Student: The surface in question is a patch of a carbohydrate-binding protein from Actinomadura, made mostly of neighbouring strands with a few loop residues at the edge. A nanobody covers it, and these are the two chains I'm starting from.
Target: MAGASGSWLKFADAALGSSTGRVTARVAGTSATTIEVRLDRPDGPRAGTLTVPSTADDYTYKEITAPLTGARGDRDVYLVFKGETRLSTLSLTP
Starting nanobody: DVQLVESGGGLVQPGGSLRLSCAYSGSSFRLFRADWYRQAPGKERELVAGIYSGDPDYADSTNYADSVKGRFTISRDSAKNTVYLQMNSLKPEDTAVYYCNALLVGSITARAYWGQGTQVTVSS

Predicted starting complex, target first:
Amino acid sequence: MAGASGSWLKFADAALGSSTGRVTARVAGTSATTIEVRLDRPDGPRAGTLTVPSTADDYTYKEITAPLTGARGDRDVYLVFKGETRLSTLSLTP
Amino acid sequence: DVQLVESGGGLVQPGGSLRLSCAYSGSSFRLFRADWYRQAPGKERELVAGIYSGDPDYADSTNYADSVKGRFTISRDSAKNTVYLQMNSLKPEDTAVYYCNALLVGSITARAYWGQGTQVTVSS
Repeated sequence: MAGASGSWLKFADAALGSSTGRVTARVAGTSATTIEVRLDRPDGPRAGTLTVPSTADDYTYKEITAPLTGARGDRDVYLVFKGETRLSTLSLTP
Repeated sequence: DVQLVESGGGLVQPGGSLRLSCAYSGSSFRLFRADWYRQAPGKERELVAGIYSGDPDYADSTNYADSVKGRFTISRDSAKNTVYLQMNSLKPEDTAVYYCNALLVGSITARAYWGQGTQVTVSS
């Protein structure tokens, strides 16, 4: 499954501007988990947390969103997976 | 616009080999994960192999379905924007349409794409 526990997705030098307010993802998977949004390092300041629900199967997607705090400037941004989940999209938005 | 194009399928005898390719095109972005799936007629799509490239400075990780371990190898060539599935010791039960699914990472967005599929037929 994409996004196995302990792994991360990195957005290098992400241009967050004066403030990036939300993270939004479409996710699928049969186990509930979380994805943490971390700044600068995989164990860096946590800007937000996506609560990832279980879905009907690995191909049934749901859209989830979470607010971000402290997400400004040009930063490395890490999406840290705390369990297995599949992504079809993930974006940082104002 | 991004396209994923699978190729390399065909008709092969049991014990033979094929190499599938999944090429992605479009704007510049980085591969995060690619999976090969297959679907035989009347069956559900199943994961065959995956390759994970989380951080560009770290080595890739791979995983395989039990039914193909030791026979199939997933790899990639980032310079060519291509993911490969080397299939050795093919069996009739490997007959299926094979699909590439790739998660590509831009500046602040990541998105998964599916290819159209390539047919693999293993028959004597």
Which residues meet?

Tutor: Counting sequentially along each chain as shown, the strand residues on the target's side include Trp8, Leu9, Lys10, Phe11, Phe81 and the run from Arg86 to Leu92; Met1, Ala2 and Ala14 are among the loop residues. It is a largely greasy surface with some exposed backbone. The nanobody's first loop (CDR1) places Phe32 against the target's Leu9 and Phe81, and Arg33 at Met1 and Ala2. Its second loop (CDR2) sits around the target's Trp8. Its third loop (CDR3) runs beside the target's strand, where Ile108, Ala110 and Ala112 pair backbone to backbone with Leu92, Leu90 and Ser88.

Student: Has any of this been measured?

Tutor: No. The structures are computed, and so is every verdict on binding; no laboratory measurement supports either.

Student: Then the first trial pairs Arg33Phe in CDR1 with Leu103Tyr in CDR3. Arg33 hydrogen-bonds to the backbone of the target's Met1 and lies against Met1 and Ala2; Leu103 lies against the target's Leu87. How's predicted binding affected by the pair?

Tutor: Negatively, by the prediction, so the parent sequence stays as it is. Phe33 keeps only Met1. Tyr103 gains the target's Leu9 and a hydrogen bond to the backbone of Ser88, yet the binder's Tyr37 loses its hydrogen bond to the target's Arg86, and Ala112 loses its hold on Ser88. One likely factor is that a phenylalanine side chain cannot form the hydrogen bond Arg33 made.

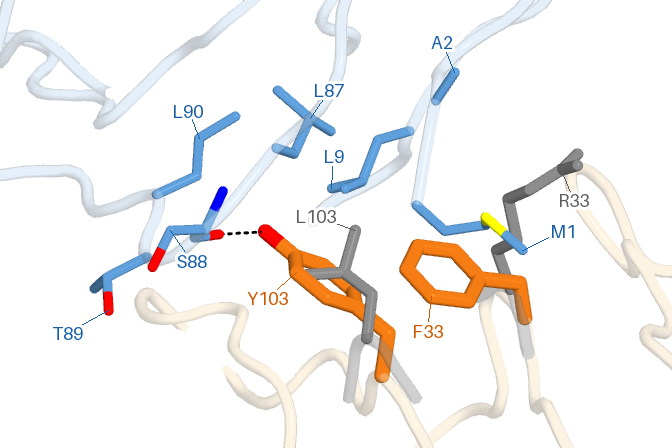
Arg33Phe and Leu103Tyr near the target's Met1, Leu9, Leu87 and Ser88, with old side chains gray, new ones orange and target residues blue. Throughout, dashed lines are the polar contacts of just the one model drawn; the text follows the consensus of the predictions, so the two can differ.

Student: Next, Gly54Met in CDR2 and Arg111Tyr in CDR3. Gly54 only grazes the target's Trp8, Leu9 and Lys10, while Arg111 rests on Thr89. Does this variant gain or lose predicted affinity compared with the parent sequence?

Tutor: Neither; predicted affinity is conserved, and the parent sequence stands. Met54 now sits against the target's Ser7 and Trp8, and Tyr111 still rests on Thr89. The binder's Asp55 gains a salt bridge with Lys10, but Tyr52 loses its hydrogen bond to the backbone of Trp8. Perhaps the gain and the loss offset each other.

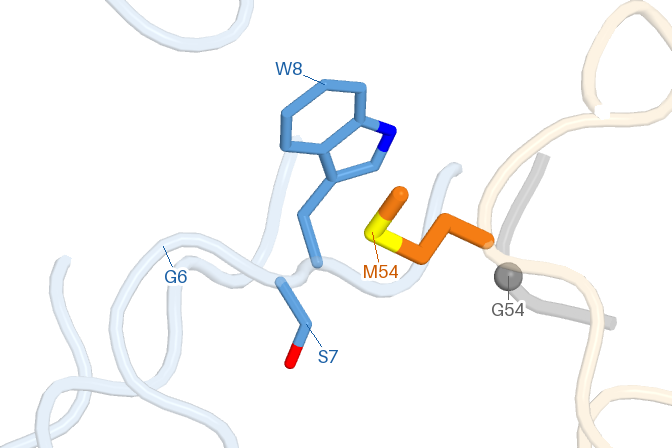
Gly54Met beside the target's Gly6, Ser7 and Trp8.

Student: Now Arg33Glu with Ile108Leu. Arg33 still has its Met1 and Ala2 contacts, and Ile108 lies against the target's Leu92 while pairing with its backbone. If both were adopted, would they be worth keeping for predicted binding?

Tutor: Yes, predicted binding improves with them, and both join the parent sequence. Glu33 sits against the target's Met1 and hydrogen-bonds to the backbone of Ala2 instead of Met1. Leu108 repeats what Ile108 did. The contacts hardly differ, so they don't explain the gain, nor which substitution brings it.

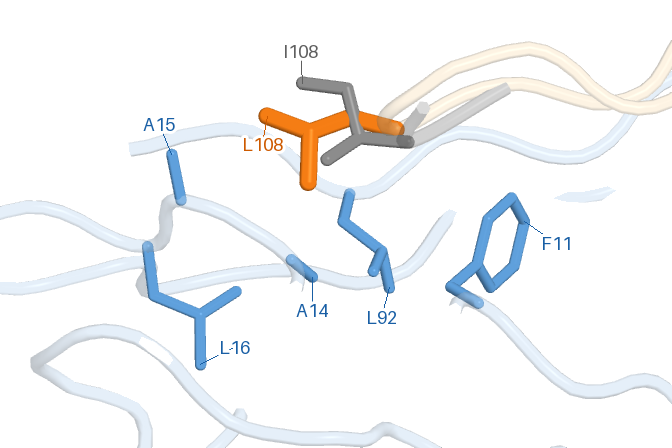
Ile108Leu among the target's Phe11, Ala14, Ala15, Leu16 and Leu92.

Student: The next trial takes Asp55Leu in CDR2 and Thr109Lys in CDR3. In the parent sequence, Asp55 hydrogen-bonds to the target's Trp8 and touches both Trp8 and Lys10; Thr109 touches Ser91. How's predicted binding affected?

Tutor: Negatively, according to the model, and neither substitution is carried forward. Leu55 keeps Trp8 but not Lys10, and Lys109 still touches Ser91. Nearby, the binder's Tyr52 and Tyr58 lose their contacts with Trp8. A plausible reason is that leucine has neither the charge to suit Lys10 nor the polarity to hydrogen-bond with Trp8, though Lys109 can't be ruled out.

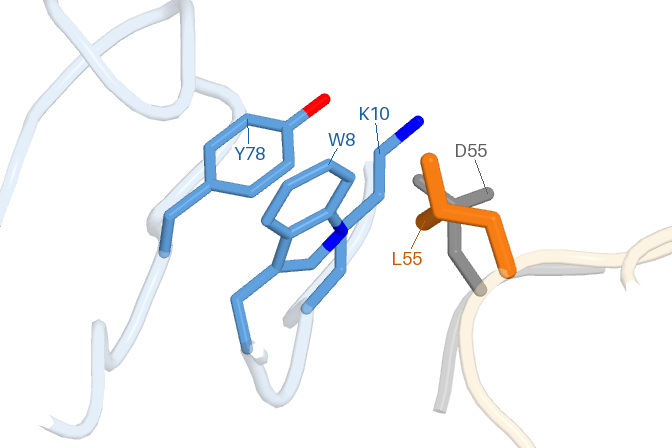
Asp55Leu beside the target's Trp8, Lys10 and Tyr78.

Student: Then Phe32Met in CDR1 and Leu103Ala in CDR3. Phe32 covers the target's Leu9 and Phe81; Leu103 covers Met1 and Leu87. Does the variant gain or lose predicted affinity?

Tutor: It loses a great deal of predicted affinity, and the parent sequence is unchanged. Met32 reaches only Leu9, and Ala103 has no lasting contact with the target. The binder's Tyr52 and Val105 also let go of Ser7 and Leu9. The likely cause is lost greasy contact, since alanine is small and methionine lacks an aromatic ring; the shares of the two can't be separated.

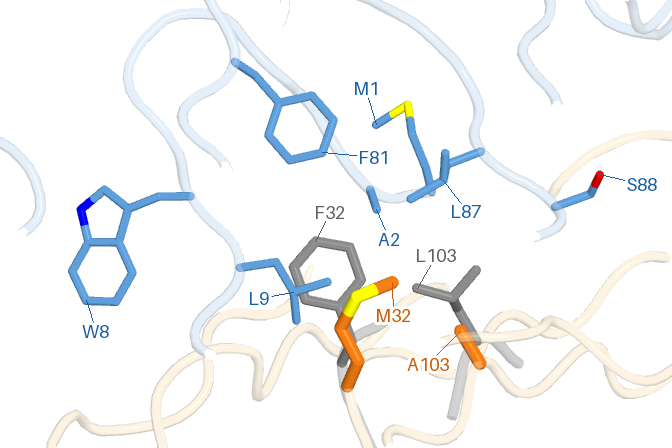
Phe32Met and Leu103Ala near the target's Met1, Leu9, Phe81 and Leu87.

Student: A triple comes next: Glu33Tyr, Tyr52Ile and Leu103Met. Glu33 touches the target's Met1 and hydrogen-bonds to the backbone of Ala2. Tyr52, in CDR2, touches Ser7 and hydrogen-bonds to the backbone of Trp8. Leu103 lies on Met1 and Leu87. Would the set be worth keeping for predicted binding?

Tutor: Yes, predicted binding improves, and all three enter the parent sequence. Tyr33 keeps Met1 and hydrogen-bonds to the backbone of the target's Leu87. Met103 spreads over Leu87, Ser88 and Thr89. Ile52 has only glancing contacts, so Tyr52's bond is gone. Elsewhere, the binder's Phe32 adds Trp8, and Thr109 now hydrogen-bonds to Ser91. The wider contact of the long, flexible Met103 may help, but the trial doesn't isolate it.

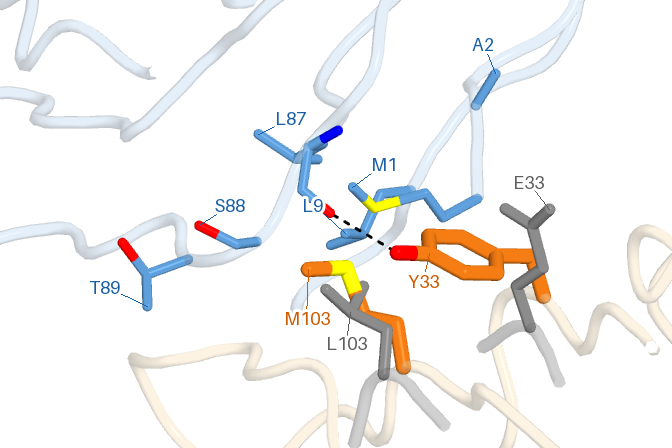
Glu33Tyr and Leu103Met near the target's Met1, Ala2, Leu87, Ser88 and Thr89.

Student: Another triple: Asp35Leu in CDR1, with Met103Phe and Thr109His in CDR3. Asp35 touches the target's Met1 and hydrogen-bonds to its backbone, Met103 covers Leu87, Ser88 and Thr89, and Thr109 hydrogen-bonds to Ser91. How's predicted binding affected?

Tutor: Strongly negatively, in the prediction, so the parent sequence stays. Leu35 still touches Met1 but makes no hydrogen bond. Phe103 swaps Thr89 for Leu9, and His109 touches Ser91 without the bond. The binder's Ala110 gains Phe11 while Ala112 loses its packing against Ser88. Losing polar side chains that held hydrogen bonds is a probable part of it.

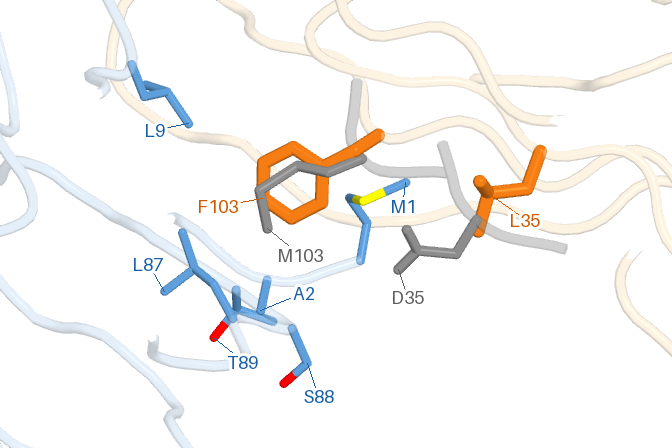
Asp35Leu and Met103Phe near the target's Met1, Leu9, Leu87, Ser88 and Thr89.

Student: Now Arg30Lys in CDR1 and Ser107Thr in CDR3. Arg30 hydrogen-bonds to the backbone of the target's Lys10, and Ser107 merely brushes Phe11. Does predicted affinity rise or fall against the parent sequence?

Tutor: Neither; it is predicted to hold, and the parent sequence is kept. Lys30 has no lasting contact with the target, while Thr107 brushes Phe11 just as serine did. The inference is that Arg30's hydrogen bond contributes little here.

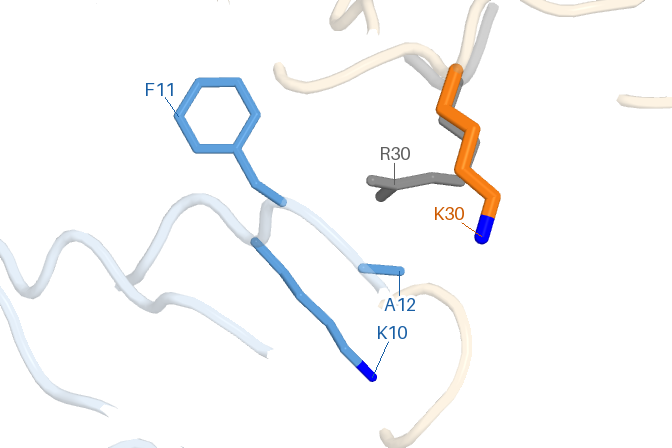
Arg30Lys near the target's Lys10, Phe11 and Ala12.

Student: The following trial combines Asp35Arg, Leu108Ile and Thr109Tyr. Asp35 holds the target's Met1 as before. Leu108 lies against Ala14 and Leu92 and pairs with Leu92's backbone; Thr109 hydrogen-bonds to Ser91. Would these be worth keeping for predicted binding?

Tutor: No, predicted binding declines with them, and the parent sequence stays. Arg35 touches the target's Met1 and Ala2 but comes close to Arg86. Ile108 keeps the backbone pairing and Ala14, but not the packing on Leu92. Tyr109 touches Ser91 without the hydrogen bond, and Ala110 gains Phe11. Repulsion between two positive charges, the binder's Arg35 and the target's Arg86, is a reasonable suspect.

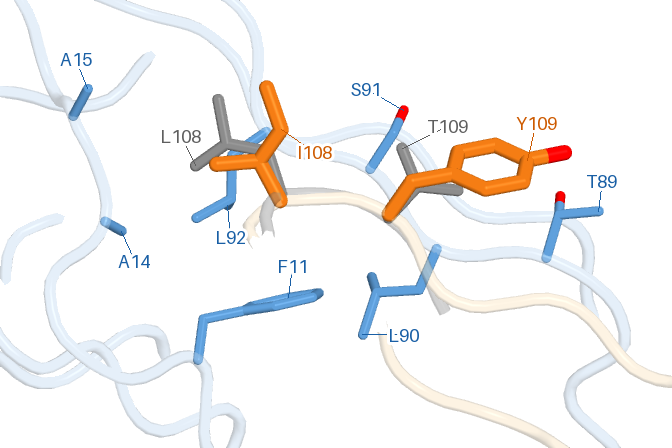
Leu108Ile and Thr109Tyr near the target's Ala14, Ser91 and Leu92.

Student: Next, Phe32Tyr with Asp35Asn, both in CDR1. Phe32 covers the target's Trp8, Leu9 and Phe81, and Asp35 still holds Met1. How's predicted binding affected?

Tutor: It isn't, really, as far as the model can tell; the parent sequence remains. Tyr32 covers the same three residues and adds Ala2. Asn35 only skims Met1, and the binder's Ala110 picks up Phe11. Tyrosine keeps the aromatic ring, which probably explains why position 32 accepts it.

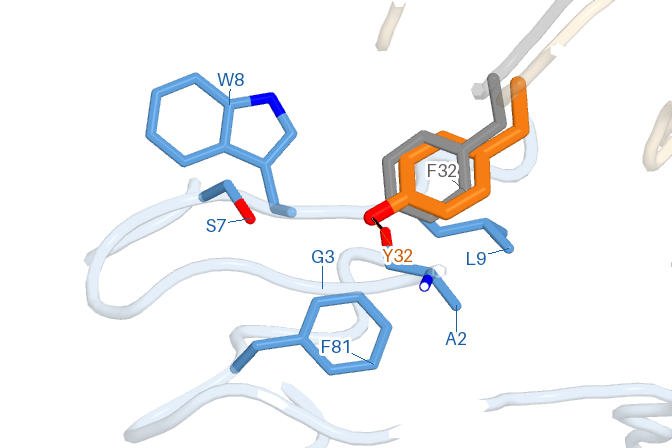
Phe32Tyr near the target's Ala2, Trp8, Leu9 and Phe81.

Student: Then Ile52Arg in CDR2 and Met103Leu in CDR3. Ile52 has faint contacts with the target's Ala2, Gly3, Ala4 and Ser7; Met103 covers Leu87, Ser88 and Thr89. Does the variant gain or lose predicted affinity?

Tutor: It loses predicted affinity, and neither substitution is adopted. Arg52 stays just as loosely placed, near Ala4 and Ser7, and Leu103 is left with Leu87 alone. The shorter leucine probably covers less of the target's strand, though Arg52 may share the blame.

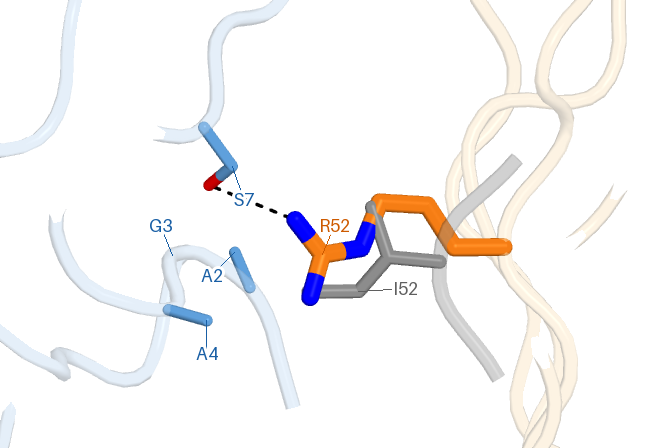
Ile52Arg near the target's Ala2, Gly3, Ala4 and Ser7.

Student: A CDR3 triple follows: Met103Phe, Leu108Ile and Thr109Ala. The old residues cover Leu87 to Thr89, lie against Ala14 and Leu92, and hydrogen-bond to Ser91, in that order. Would the set be worth adopting for predicted binding?

Tutor: No, the prediction is that binding declines, so the parent sequence stands. Phe103 keeps its three target residues and adds Leu9. Ile108 loses its packing on Leu92 but not the backbone pairing, and Ala109 touches Ser91 without a hydrogen bond. Ala110 gains Phe11. Elsewhere, the binder's Phe32 loses Trp8, Asp35 its bond to Met1, and Ala112 its packing on Ser88. Those scattered losses may outweigh what Phe103 gains.

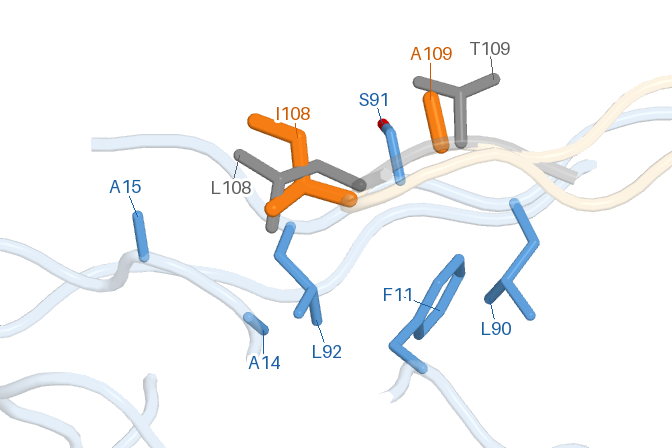
Leu108Ile and Thr109Ala near the target's Ala14, Leu90, Ser91 and Leu92.

Student: Now Phe32Leu and Tyr33Leu in CDR1, plus Gly106Met in CDR3. Phe32 covers the target's Trp8, Leu9 and Phe81. Tyr33 touches Met1 and hydrogen-bonds to the backbone of Leu87. Gly106 just grazes Phe11. How's predicted binding affected?

Tutor: Very negatively, by the prediction; nothing is carried forward. Leu32 and Leu33 both end up on the target's Leu9, and Met106 finds no stable contact. The whole binder shifts its placement, and Val105 loses Leu9 while Thr109 loses its bond to Ser91. Giving up two aromatic rings and a hydrogen bond is the likeliest cause, with Met106's part unknown.

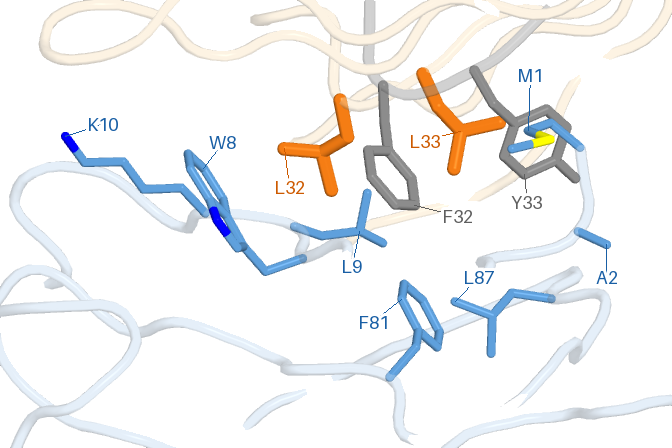
Phe32Leu and Tyr33Leu near the target's Met1, Trp8, Leu9, Phe81 and Leu87.

Student: The next set is Tyr33Trp, Leu108Asp and Arg111Lys. Tyr33 and Leu108 have the contacts we've covered, and Arg111 rests on the target's Thr89. Does predicted affinity go up or down?

Tutor: Down, and by a large predicted margin; the parent sequence is unchanged. Trp33 keeps Met1 but not the hydrogen bond to Leu87's backbone. Asp108 still pairs through its backbone with Leu92, yet its side chain no longer packs on Ala14 or Leu92. Lys111 stays on Thr89, which Met103 loses, and Thr109 touches Ser91 without its bond. A charged side chain facing nonpolar Ala14 and Leu92 is a likely culprit.

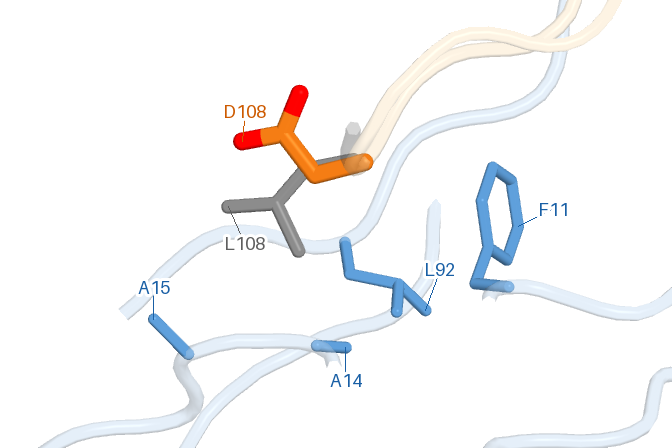
Leu108Asp near the target's Phe11, Ala14, Ala15 and Leu92.

Student: Then Tyr33Met with Leu108Phe, replacing the same hydrogen-bonding tyrosine and the same leucine against Ala14 and Leu92. Would they be worth keeping for predicted binding?

Tutor: No, predicted binding declines, and the parent sequence stays. Met33 touches the target's Met1 and Ala2 but has no hydrogen bond. Phe108 keeps Leu92 and its backbone pairing, trading Ala14 for Ala15. Ala110 gains Leu9, while Asp35 loses its bond to Met1 and Met103 loses Thr89. Methionine's inability to replace tyrosine's hydrogen bond may be one reason.

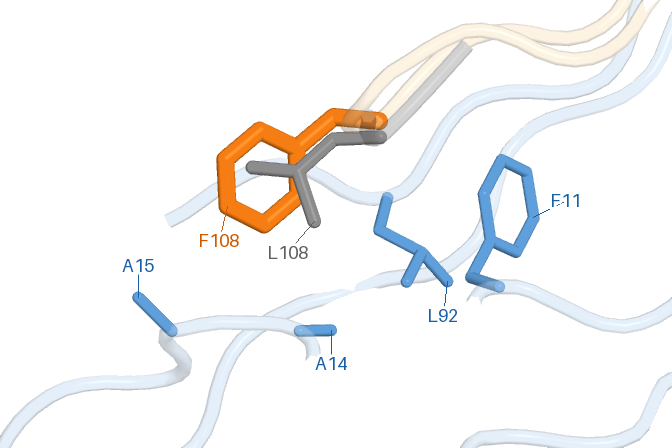
Leu108Phe near the target's Phe11, Ala14, Ala15 and Leu92.

Student: Next, Asp35Leu and Met103Leu. Asp35 hydrogen-bonds to the backbone of the target's Met1, and Met103 covers Leu87, Ser88 and Thr89. How's predicted binding affected?

Tutor: Negatively, in the model's estimate, so both are dropped. Leu35 touches Met1 without the hydrogen bond, Leu103 retains only Leu87, and the binder's Tyr33 loses its packing on Met1. The plain reading is one polar contact and some surface coverage lost together.

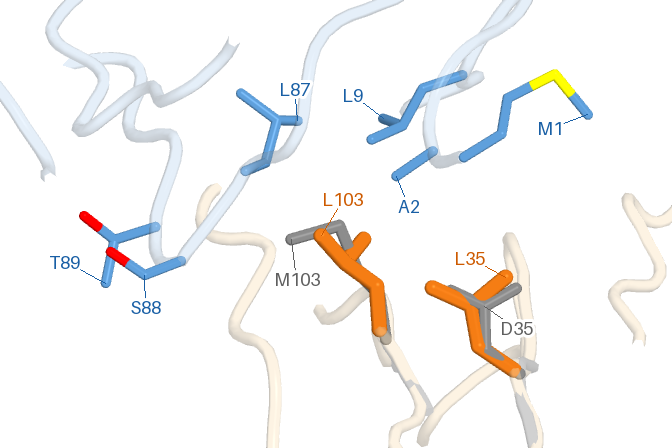
Asp35Leu and Met103Leu near the target's Met1, Leu87, Ser88 and Thr89.

Student: Now Phe32Leu with Ser107Thr. Phe32 covers the target's Trp8, Leu9 and Phe81, and Ser107 skims Phe11. Does the variant gain or lose predicted affinity?

Tutor: It loses much of its predicted affinity, and the parent sequence stands. Leu32 holds only Leu9, while Thr107 skims Phe11 as before. Asp35 loses its packing on Met1, and Thr109 touches Ser91 but drops the bond. Since Ser107Thr also appeared in the Arg30Lys trial without a predicted change, suspicion falls on Leu32, which lacks the aromatic ring.

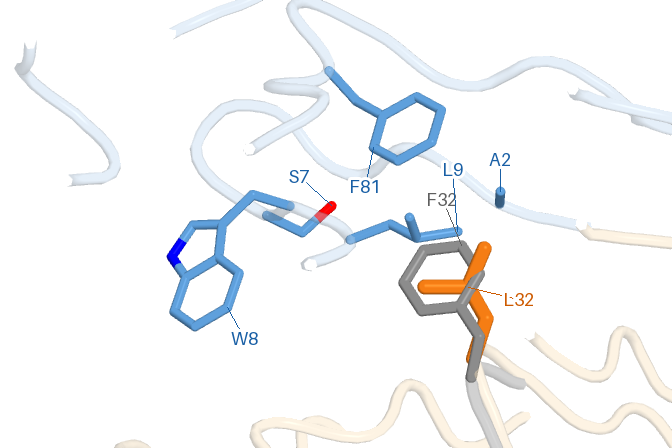
Phe32Leu near the target's Ala2, Trp8, Leu9 and Phe81.

Student: Then Phe32Tyr with Thr109Tyr, where Thr109 hydrogen-bonds to the target's Ser91. Would this pair be worth keeping for predicted binding?

Tutor: Not especially; predicted binding barely changes, and the parent sequence is retained. Tyr32 again covers Trp8, Leu9 and Phe81 and adds Ala2. Tyr109 touches Ser91 without the hydrogen bond. Once more, an aromatic ring at position 32 seems to be what counts.

Student: Next, Gly54Pro in CDR2 and Arg111Thr in CDR3. Gly54 has no lasting contact in the parent sequence, and Arg111 rests on the target's Thr89. How's predicted binding affected?

Tutor: Positively, the model predicts, and both join the parent sequence. Pro54 lies against the target's Trp8, and its backbone hydrogen-bonds with that of Lys10. Asp55 now touches Lys10 and forms a salt bridge with it. Thr111 only grazes Ser88 and Thr89, and Thr109 trades its bond to Ser91 for packing. The new contacts around Trp8 and Lys10 probably account for the gain, though Thr111 was not tested apart.

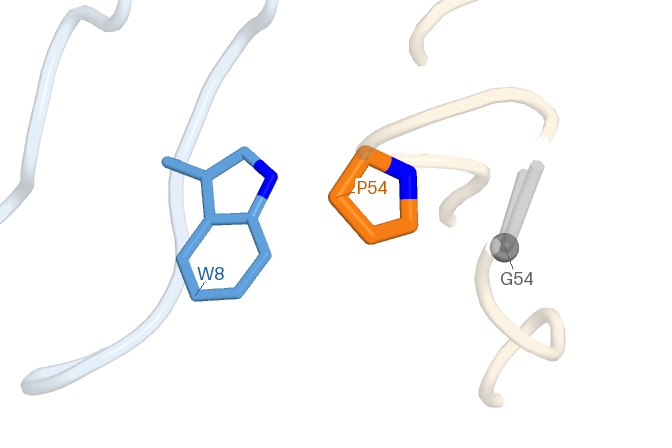
Gly54Pro beside the target's Trp8, with the old binder laid onto the new pose.

Student: Is that where the series ends, and what does the best design look like?

Tutor: It is. The last parent sequence is the overall best, and it is predicted to bind far better than the start. It carries Arg33Tyr, Tyr52Ile, Gly54Pro, Leu103Met, Ile108Leu and Arg111Thr.
Final nanobody: DVQLVESGGGLVQPGGSLRLSCAYSGSSFRLFYADWYRQAPGKERELVAGIISPDPDYADSTNYADSVKGRFTISRDSAKNTVYLQMNSLKPEDTAVYYCNAMLVGSLTATAYWGQGTQVTVSS

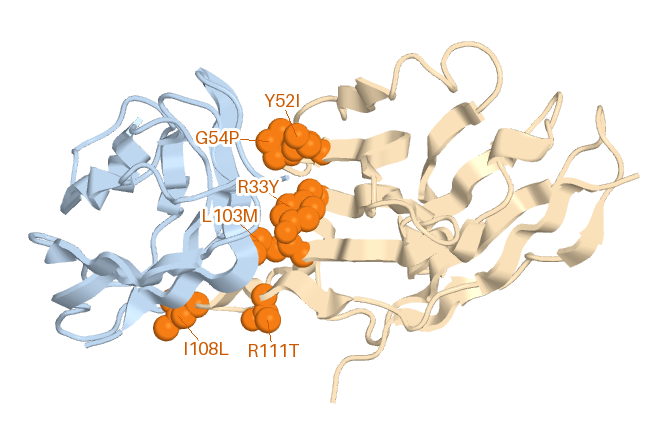
The whole final complex, with the target pale blue, the binder pale orange and the side chains that differ from the start shown as orange spheres.

Student: So what does this target want from a binder?

Tutor: The predictions favor an aromatic side chain at position 32, over the target's Trp8, Leu9 and Phe81. Phenylalanine and tyrosine both serve, while leucine and methionine appear only in large predicted losses. At 33 they favor tyrosine, which touches Met1 and hydrogen-bonds to the backbone of Leu87; phenylalanine, leucine, tryptophan and methionine all came in losing sets. At 35, keep aspartate. Asparagine was tolerated alongside Tyr32, but leucine and arginine were not favored.

Student: And the other two loops?

Tutor: In CDR2, proline at 54 and aspartate at 55 suit the target's Trp8 and Lys10; leucine at 55 fared worse, though alongside Lys109. In CDR3, methionine at 103 is favored for covering Leu87, Ser88 and Thr89, with alanine, leucine, phenylalanine and tyrosine all in losing company. Position 108 wants leucine against Ala14 and Leu92, and a charge there looks risky. The backbone pairing of 108, 110 and 112 with the target's strand is worth preserving.

Student: Where is there freedom?

Tutor: Lysine at 30 and threonine at 107 changed nothing noticeable together. Position 111 accepted tyrosine and threonine, and 109 accepted tyrosine beside Tyr32. Most substitutions came in groups, so treat each of these preferences as a computed lead to be tested alone.